# Reading the interface of a minibinder for a surface-adhesin protein E-like domain

The target is a bacterial protein containing a surface-adhesin protein E-like domain.

Target sequence: MRQFLAIGILAFPFCAMANWSEYAVQPNGDVHFFDSSRIERQGNVVTVWTRVRYKTSIMAASSYQSRVRINCVDKSEAIVQSTFFSDREWEKPAMATNKNAKPAVPVQDKSPSARLMNLVCGL

The starting design is an 87-residue minibinder.

Starting sequence: DDSGYSYLNMELPGSDEIWEERIAEGERLIKKSKKYKIKKKTDDELVFYVDYEEKDEDDDGLLQVIENVIIKRTDDKVEVTVKYKVN

The two are predicted to dock like this:
């Protein structure tokens, strides 16, 4: 098993350099990123880390990071983990971390989630 | 239907101190920006919102955006949610 550590199935990226790629800017100025170096694919499901930098802080949050699971066939997304930060650069201690997966919801047309889904699913 | 773009959902411990702190922050935001309107205010929930127009980044038209801020408590948590709805 030495060479795989490859460990195939357990291939969760770790230690790899993140590559935060901007994929959407909302009308309110919020900027959305995903980590193109940590895209996990299994069947029709893609799991990816995302970040949002808020243009203007809201309720003391200035940015967040999420782990998102996208079903490319159902066109649905589930936030499976999210962390909120008081600064815009994800550097300060987390304000809150939600580790309970949220139910999958349909991806809305013309949303940042739709753009992300199109990119990672090849739609 | 407004569930497609929830952009903040913080779950915090359900203490009276955290509830009061989050409500105070919400009320401070409402007071600072006269554009927010209170939609609901009870002993365990505060909902306020603003609507505005933003430029559609894909089109030349305008988007009608509704931002809802929801601060809610239950026995074991305080939850802050900000949702955007585009019409």
């Amino acid at each position: 098993m030495r060479q795989f550590l490859a460990i195939g199935i357990l291939a969760f990226p770790f230690c790899a350099m993140a590559n935060w790629s901007e994929y959407a800017v909302q009308p309110n100025g919020d900027v959305h990123f995903f980590d193109s170096s940590r895209i996990e694919r299994q069947g029709n499901v893609v799991t990816v880390w995302t970040r949002v930098r808020y243009k203007t802080s809201i309720m003391a949050a200035s940015s967040y990071q999420s782990r998102v699971r996208i079903n490319c066939v159902d066109k649905s997304e589930a936030i499976v983990q999210s962390t909120f930060f008081s600064d815009r650069e994800w550097e300060k201690p987390a304000m809150a971390t939600n580790k309970n997966a949220k139910p999958a919801v349909p991806v809305q047309d013309k949303s940042p989630s739709a753009r992300l889904m199109n990119l990672v699913c090849g739609l | 239907d407004d569930s497609g773009y929830s952009y903040l959902n913080m779950e915090l411990p359900g203490s009276d101190e955290i509830w009061e702190e989050r409500i105070a922050e919400g009320e401070r935001l409402i007071k600072k920006s006269k554009k927010y309107k209170i939609k609901k205010k009870t002993d365990d929930e505060l909902v306020f919102y603003v609507d505005y127009e933003e430029k559609d980044e894909d089109d030349d038209g305008l988007l009608q955006v509704i931002e809802n801020v929801i601060i809610k408590r239950t026995d074991d948590k305080v939850e802050v949610t900000v949702k955007y709805k585009v019409n």

The site spans target strands and loops. The binder's first strand lies against target Tyr54, Phe84, Met95, Ala96, Asn98 and Lys102, while its first helix and later strands meet target Met59. All structures and binding outcomes here are computed from models rather than measured.

Each round mutates the best binder so far, called the reference.

## Round 1

Is Tyr7Lys/Tyr52Gln/Glu79Ala expected to increase affinity for the target?

Prediction: No change is expected, and the reference stays.

Binder Tyr7, on the first strand, packs against target Tyr54 and forms a backbone hydrogen bond with it. Lysine keeps no steady contact, and neither do the new strand residues at 52 and 79. The binder shifts, loosening its hold on target Ala96, Asn98 and Lys102 while its Leu12 reaches target Met95. That gain may offset the losses.

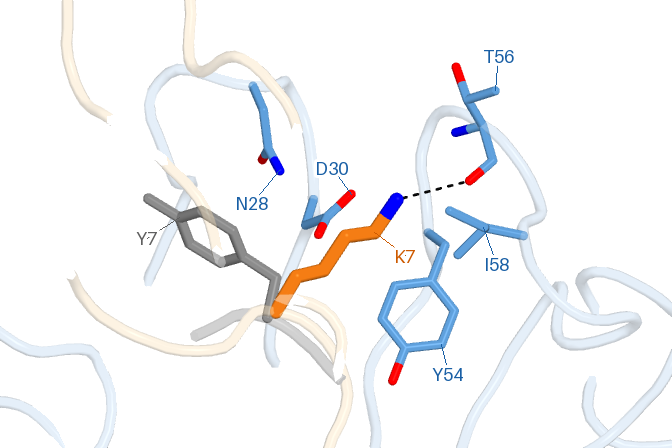
Tyr7Lys near target Tyr54 and Ile58, with the old binder laid onto the new pose, the old side chain gray, the new one orange and target residues blue. Only one of the repeated predictions is pictured each time, with dashes for its possible hydrogen bonds; the text counts only contacts that most of the models share.

## Round 2

Is Tyr7Leu/Phe48Tyr/Lys55Glu a favourable change for binding?

Prediction: Unfavourable.

The model cannot place this variant reliably. Leucine removes the ring that lies against target Tyr54, while binder strand residues Phe48 and Lys55 only graze target Met59 and Pro27, respectively. The lost ring is a possible cause, but Round 1 tolerates its removal, so the other mutations may matter too.

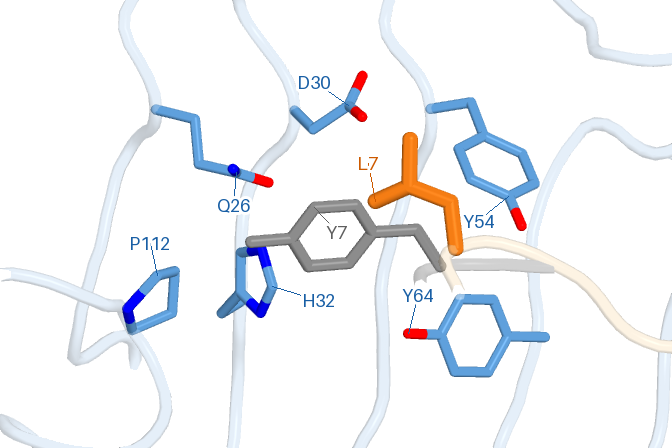
Tyr7Leu near target Asp30, Tyr54 and Tyr64.

## Round 3

Does Leu8Ala weaken or strengthen binding?

Prediction: It weakens binding.

Binder Leu8 extends from the first strand to pack against target Tyr54 and Phe84. With alanine, no dependable pose emerges. A methyl group probably cannot fill the space between those rings, and this single mutation points directly to a need for hydrophobic bulk.

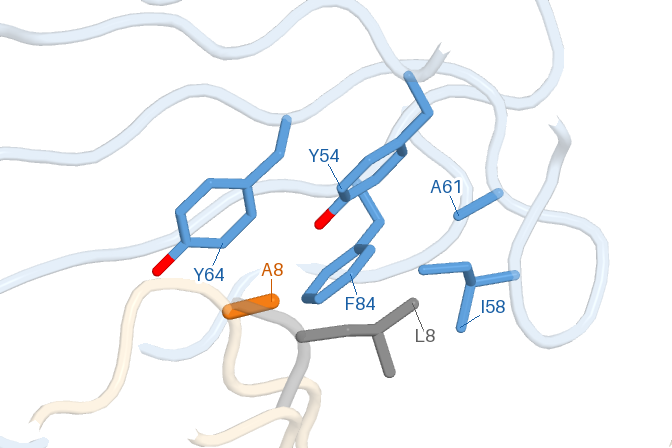
Leu8Ala near target Tyr54, Ile58 and Phe84.

## Round 4

What is the verdict on Tyr7Thr/Asn9Leu/Tyr36Trp/Tyr84His: tighter, looser or the same?

Prediction: Looser.

In the reference, binder Tyr7 meets target Tyr54, and binder Asn9 hydrogen-bonds to target Asn98 and Lys102. Threonine offers less packing surface, and leucine has no polar side chain for the lysine. Binder Tyr36 and Tyr84, on other strands, make only glancing contact. The variant's placement is uncertain, and no one mutation can be blamed.

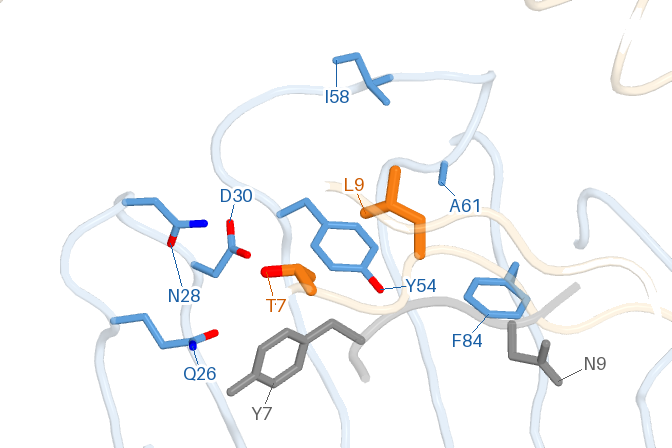
Tyr7Thr/Asn9Leu near target Tyr54, Ile58 and Phe84.

## Round 5

Where does Gly4Asp/Leu8Ile/Asn9Glu land relative to the reference?

Prediction: Below it.

No convincing complex forms in the model. Binder Gly4 is a loop residue that brushes target Gln108, and Asn9 bonds to target Asn98 and Lys102. Isoleucine at 8 keeps leucine's size but branches nearer the backbone, which could spoil the fit against target Tyr54 and Phe84. This round alone cannot separate the effects.

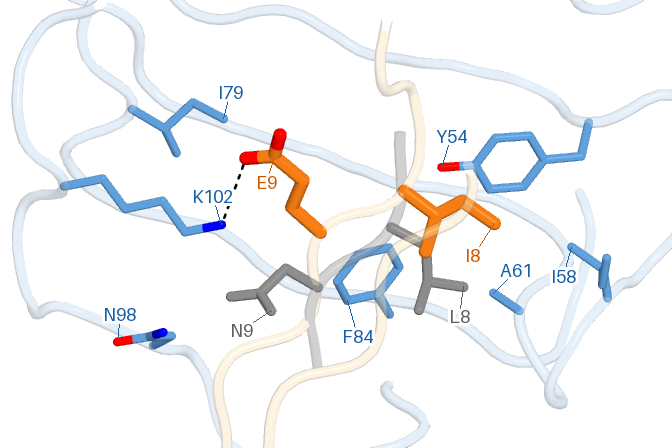
Leu8Ile/Asn9Glu near target Tyr54, Phe84, Asn98 and Lys102.

## Round 6

With Asn9Glu, is binding tightened or loosened?

Prediction: Tightened, by the look of it, and this becomes the reference.

Binder Asn9's hydrogen bonds to target Asn98 and Lys102 give way to a salt bridge between Glu9 and that lysine. Pairing opposite charges plausibly explains the gain. It also suggests that Round 5 suffers from Gly4Asp, Leu8Ile or the combination.

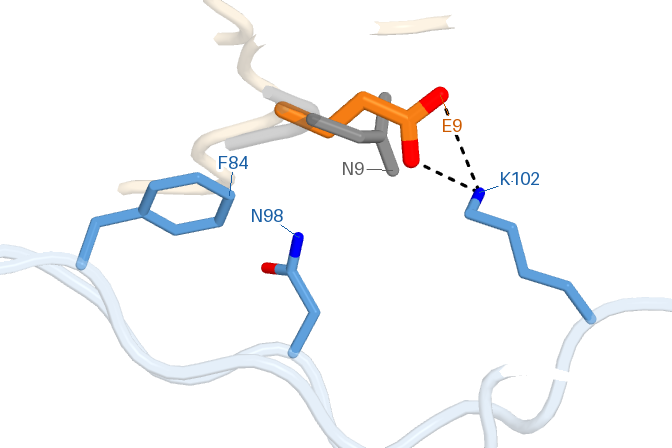
Asn9Glu near target Asn98 and Lys102.

## Round 7

Is Ser6Asn/Glu9Asn/Arg22Met/Val78Ile expected to increase affinity?

Prediction: Yes, a large increase is expected, and all these mutations carry forward.

Binder position 9 returns to asparagine, trading the salt bridge for a backbone hydrogen bond to target Asn98. On the helix, Arg22 hydrogen-bonds to the backbone of target Met59, whereas Met22 only skims that residue. Strand positions 6 and 78 have no steady target contact before or after. These contacts do not explain the gain, though they show that the Glu9 salt bridge is dispensable.

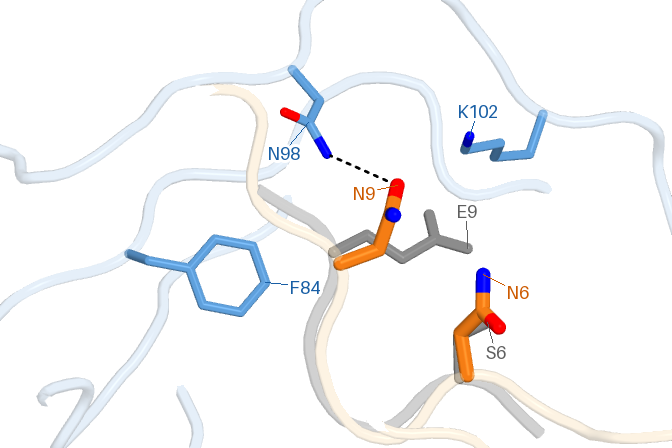
Glu9Asn/Ser6Asn with target Phe84, Asn98 and Lys102.

## Round 8

Would Glu67Gln be favourable for binding?

Prediction: Strongly unfavourable.

Binder Glu67, on the fourth strand, has no steady target contact, and glutamine just grazes target Ile58. Yet the binder moves. Its Tyr5 gains packing on target Ser111 and Pro112, and its Tyr7 bonds to target Gln26, but Tyr7 leaves target Ile58 and Glu25 leaves target Ala60. Glutamine is nearly the same shape, so the carboxylate may help set the pose indirectly.

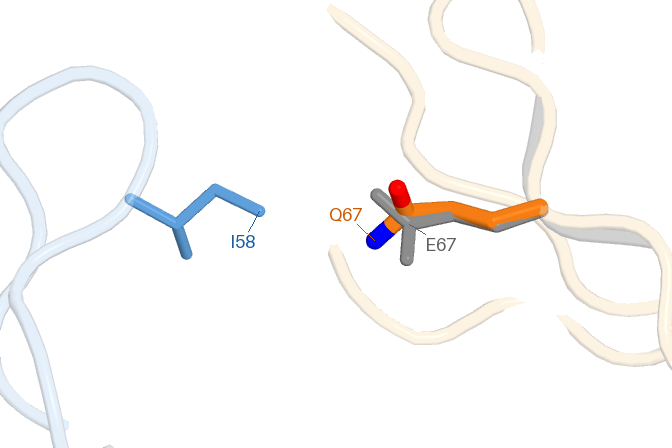
Glu67Gln beside target Ile58, with the old binder laid onto the new pose.

## Round 9

Does Glu25Phe strengthen binding or weaken it?

Prediction: It weakens binding greatly.

Binder Glu25 reaches from the helix to pack against target Met59 and Ala60. Those nonpolar neighbours might seem to invite phenylalanine, but the model finds no trustworthy arrangement. The ring may be too bulky, or the glutamate's charge may matter.

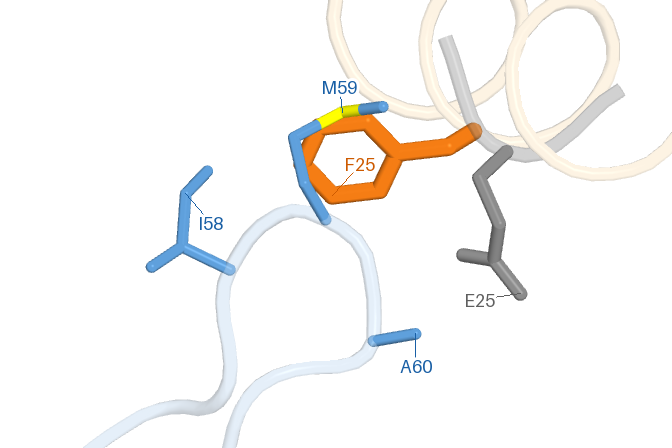
Glu25Phe near target Ile58, Met59 and Ala60, with the variant laid onto the earlier design's pose.

## Round 10

On the current reference, does Leu8Ala give tighter, looser or the same binding?

Prediction: Much looser.

Binder Leu8 now packs against target Ile58 and Phe84, and alanine retains only Phe84. The pose shifts, separating binder Tyr7 from target Asp30 and breaking the salt bridge from binder Asp58 to target Lys110. As in Round 3, leucine appears to anchor the first strand.

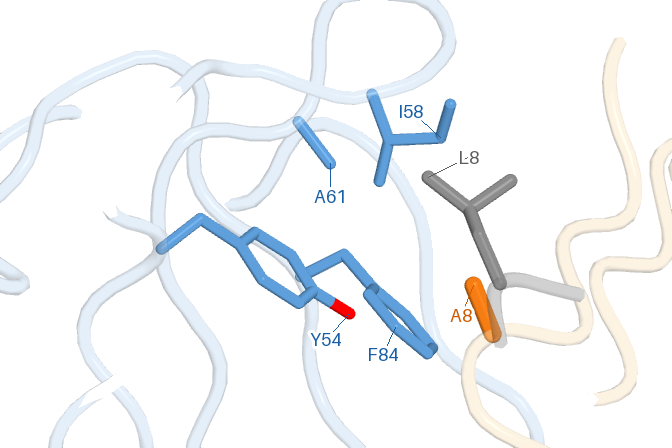
Leu8Ala near target Tyr54, Ile58 and Phe84.

## Round 11

Where does Glu25Met rank against the reference?

Prediction: Far below it.

Methionine packs against target Met59 and Ala60 just as glutamate does, but the binder shifts. Its Met10 and Leu12 gain target Met59 and Met95, respectively, while its Tyr7 loses target Ile58. Since a flexible nonpolar chain also fares badly, ring bulk alone cannot explain both results at 25. Glutamate's polar end may help hold the orientation, although no charged partner is evident.

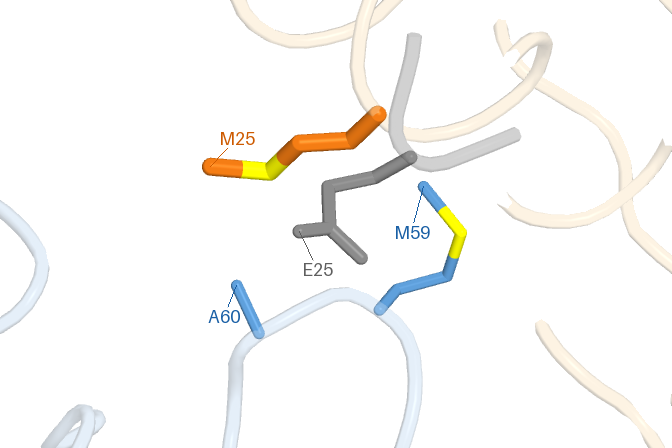
Glu25Met beside target Met59 and Ala60.

## Round 12

Does Leu12Glu tighten or loosen binding?

Prediction: It appears to loosen binding sharply.

Binder Leu12, on the first strand, rests on target Ala96, next to Met95. The glutamate variant has no reliable pose. Burying a carboxylate on this nonpolar patch would strip away its water without supplying a compensating charge, a likely reason for the loss.

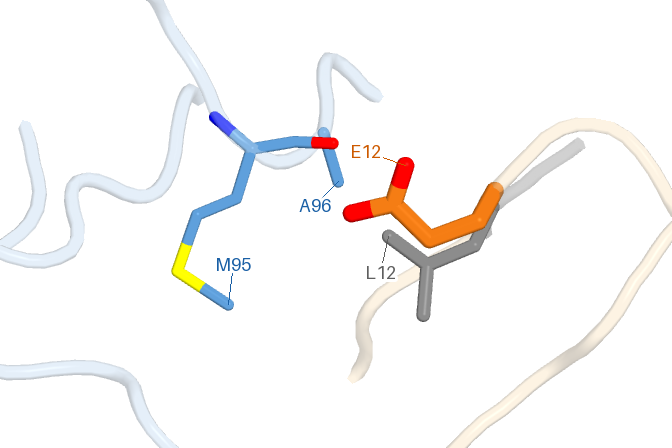
Leu12Glu near target Met95 and Ala96, with the variant laid onto the earlier design's pose.

## Round 13

Is Leu8Val/Met22Ile/Val82Met expected to raise affinity?

Prediction: No; a large decrease is expected.

Binder Leu8 and fifth-strand Val82 both pack against target Ile58, while helix residue Met22 lightly touches target Met59. The mutations shorten one side chain beside Ile58 and lengthen the other, and the model cannot settle the complex. Valine at 8 fits the pattern of poor leucine replacements, but its effect is not isolated.

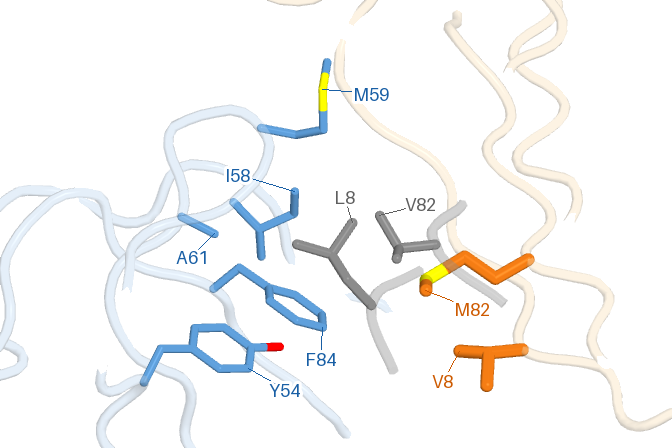
Leu8Val/Val82Met near target Ile58, Met59 and Phe84, with the variant laid onto the earlier design's pose.

## Round 14

Does Tyr7Leu/Met22Phe/Glu25Asp/Val80Tyr count as favourable for binding?

Prediction: Unfavourable.

Binder Tyr7 packs against target Asp30, Tyr54 and Ile58 and hydrogen-bonds to Asp30 and Tyr54. Leucine keeps none of this. The shorter Asp25 hardly reaches target Met59 and Ala60. Binder Phe22 still only grazes target Met59, and Tyr80 packs on it as valine does.

In the shifted pose, binder Asn6 bonds to target Gln26, Asn28 and Asp30, but binder Ile71 leaves target Met59 and binder Asp58 loses target Lys110. The new hydrogen bonds apparently cannot repay these losses.

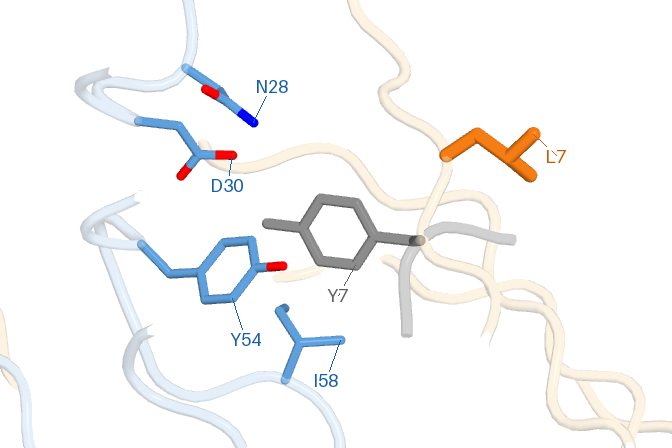
Tyr7Leu near target Asp30, Tyr54 and Ile58.

## Round 15

Is binding weakened or strengthened by Asn9Trp/Glu25Asp/Gly26Asn/Val69Leu?

Prediction: Greatly weakened.

The variant cannot be positioned with confidence. Tryptophan adds bulk where binder Asn9 makes a backbone bond to target Asn98. The other mutations surround target Met59, shortening binder Glu25 and enlarging helix residue Gly26 and strand residue Val69. Crowding and lost packing are both plausible, but cannot be told apart.

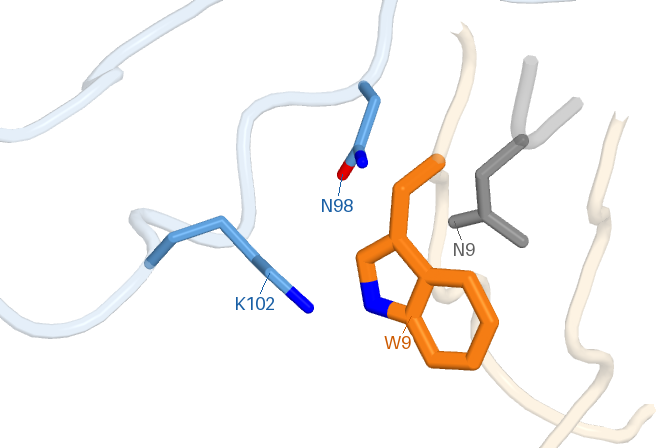
Asn9Trp near target Asn98 and Lys102.

## Round 16

What is the verdict on Leu12Phe/Glu27Lys/Asp43Glu: tighter, looser or the same?

Prediction: Tighter, and this becomes the reference.

Binder Phe12 covers both target Met95 and Ala96, where leucine reaches only Ala96. Helix position 27 and loop position 43 have no steady target contact in either design. The pose shifts: binder Asn6 bonds to target Gln26, binder Leu8 gains target Tyr54, and binder Met10 gains target Ala61. Binder Tyr7 gives up its Asp30 contacts and its backbone bond to Tyr54 on the target.

Broader nonpolar coverage by Phe12 is an attractive explanation, consistent with Round 12, but no variant tests it alone.

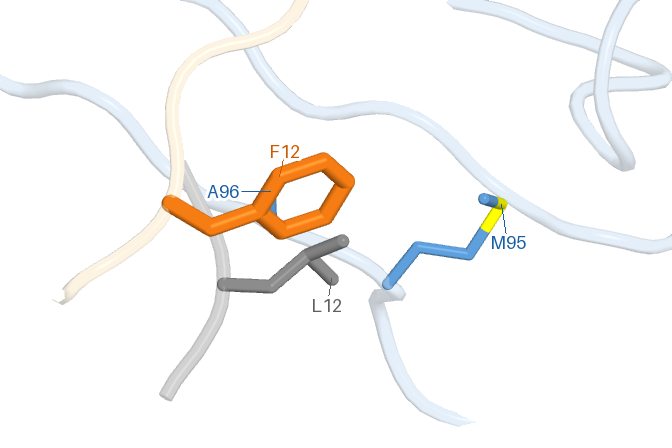
Leu12Phe beside target Met95 and Ala96.

## The resulting design

The best design comes from Round 16 and carries Ser6Asn/Leu12Phe/Arg22Met/Glu27Lys/Asp43Glu/Val78Ile. It is predicted to bind far better than the start, with a confidently modelled interface.

Final sequence: DDSGYNYLNMEFPGSDEIWEEMIAEGKRLIKKSKKYKIKKKTEDELVFYVDYEEKDEDDDGLLQVIENVIIKRTDDKIEVTVKYKVN

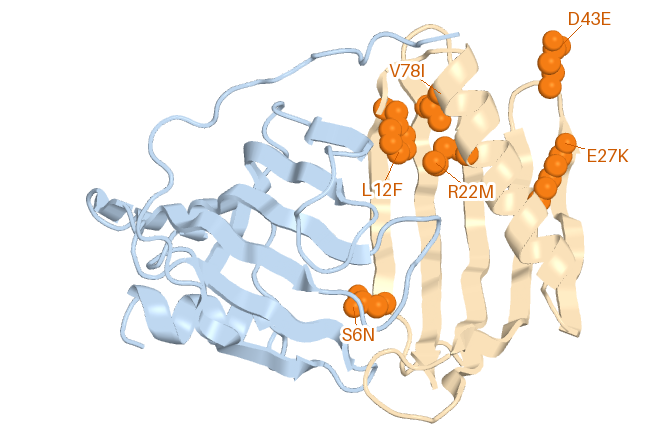
The final complex, with the target pale blue, the binder pale orange and side chains that differ from the start as orange spheres.

## What the target wants

The predictions favour a hydrophobic first strand: leucine at binder position 8 against target Tyr54, Ile58 and Phe84, methionine at 10 against target Met59, Ala61, Phe84 and Met95, and a large nonpolar residue at 12 over target Met95 and Ala96. Binder Val69, Ile71, Val80 and Val82 cradle target Met59, though none is tested alone.

Polar contacts complete the modelled interface. Binder Asn6, Glu11 and Tyr84 hydrogen-bond to target Gln26, Asn98 and Asp30, respectively. Binder loop residues Asp56 and Asp58 pair with target Lys55, and binder Asp58 also with target Arg88. Position 9 accepts asparagine or glutamate.

The predictions also favour keeping glutamate at binder positions 25 and 67, the latter now packing on target Ile58 and bonding to the backbone of target Met59. They argue against shrinking Leu8, placing an acid at 12, making 25 hydrophobic or neutralising 67.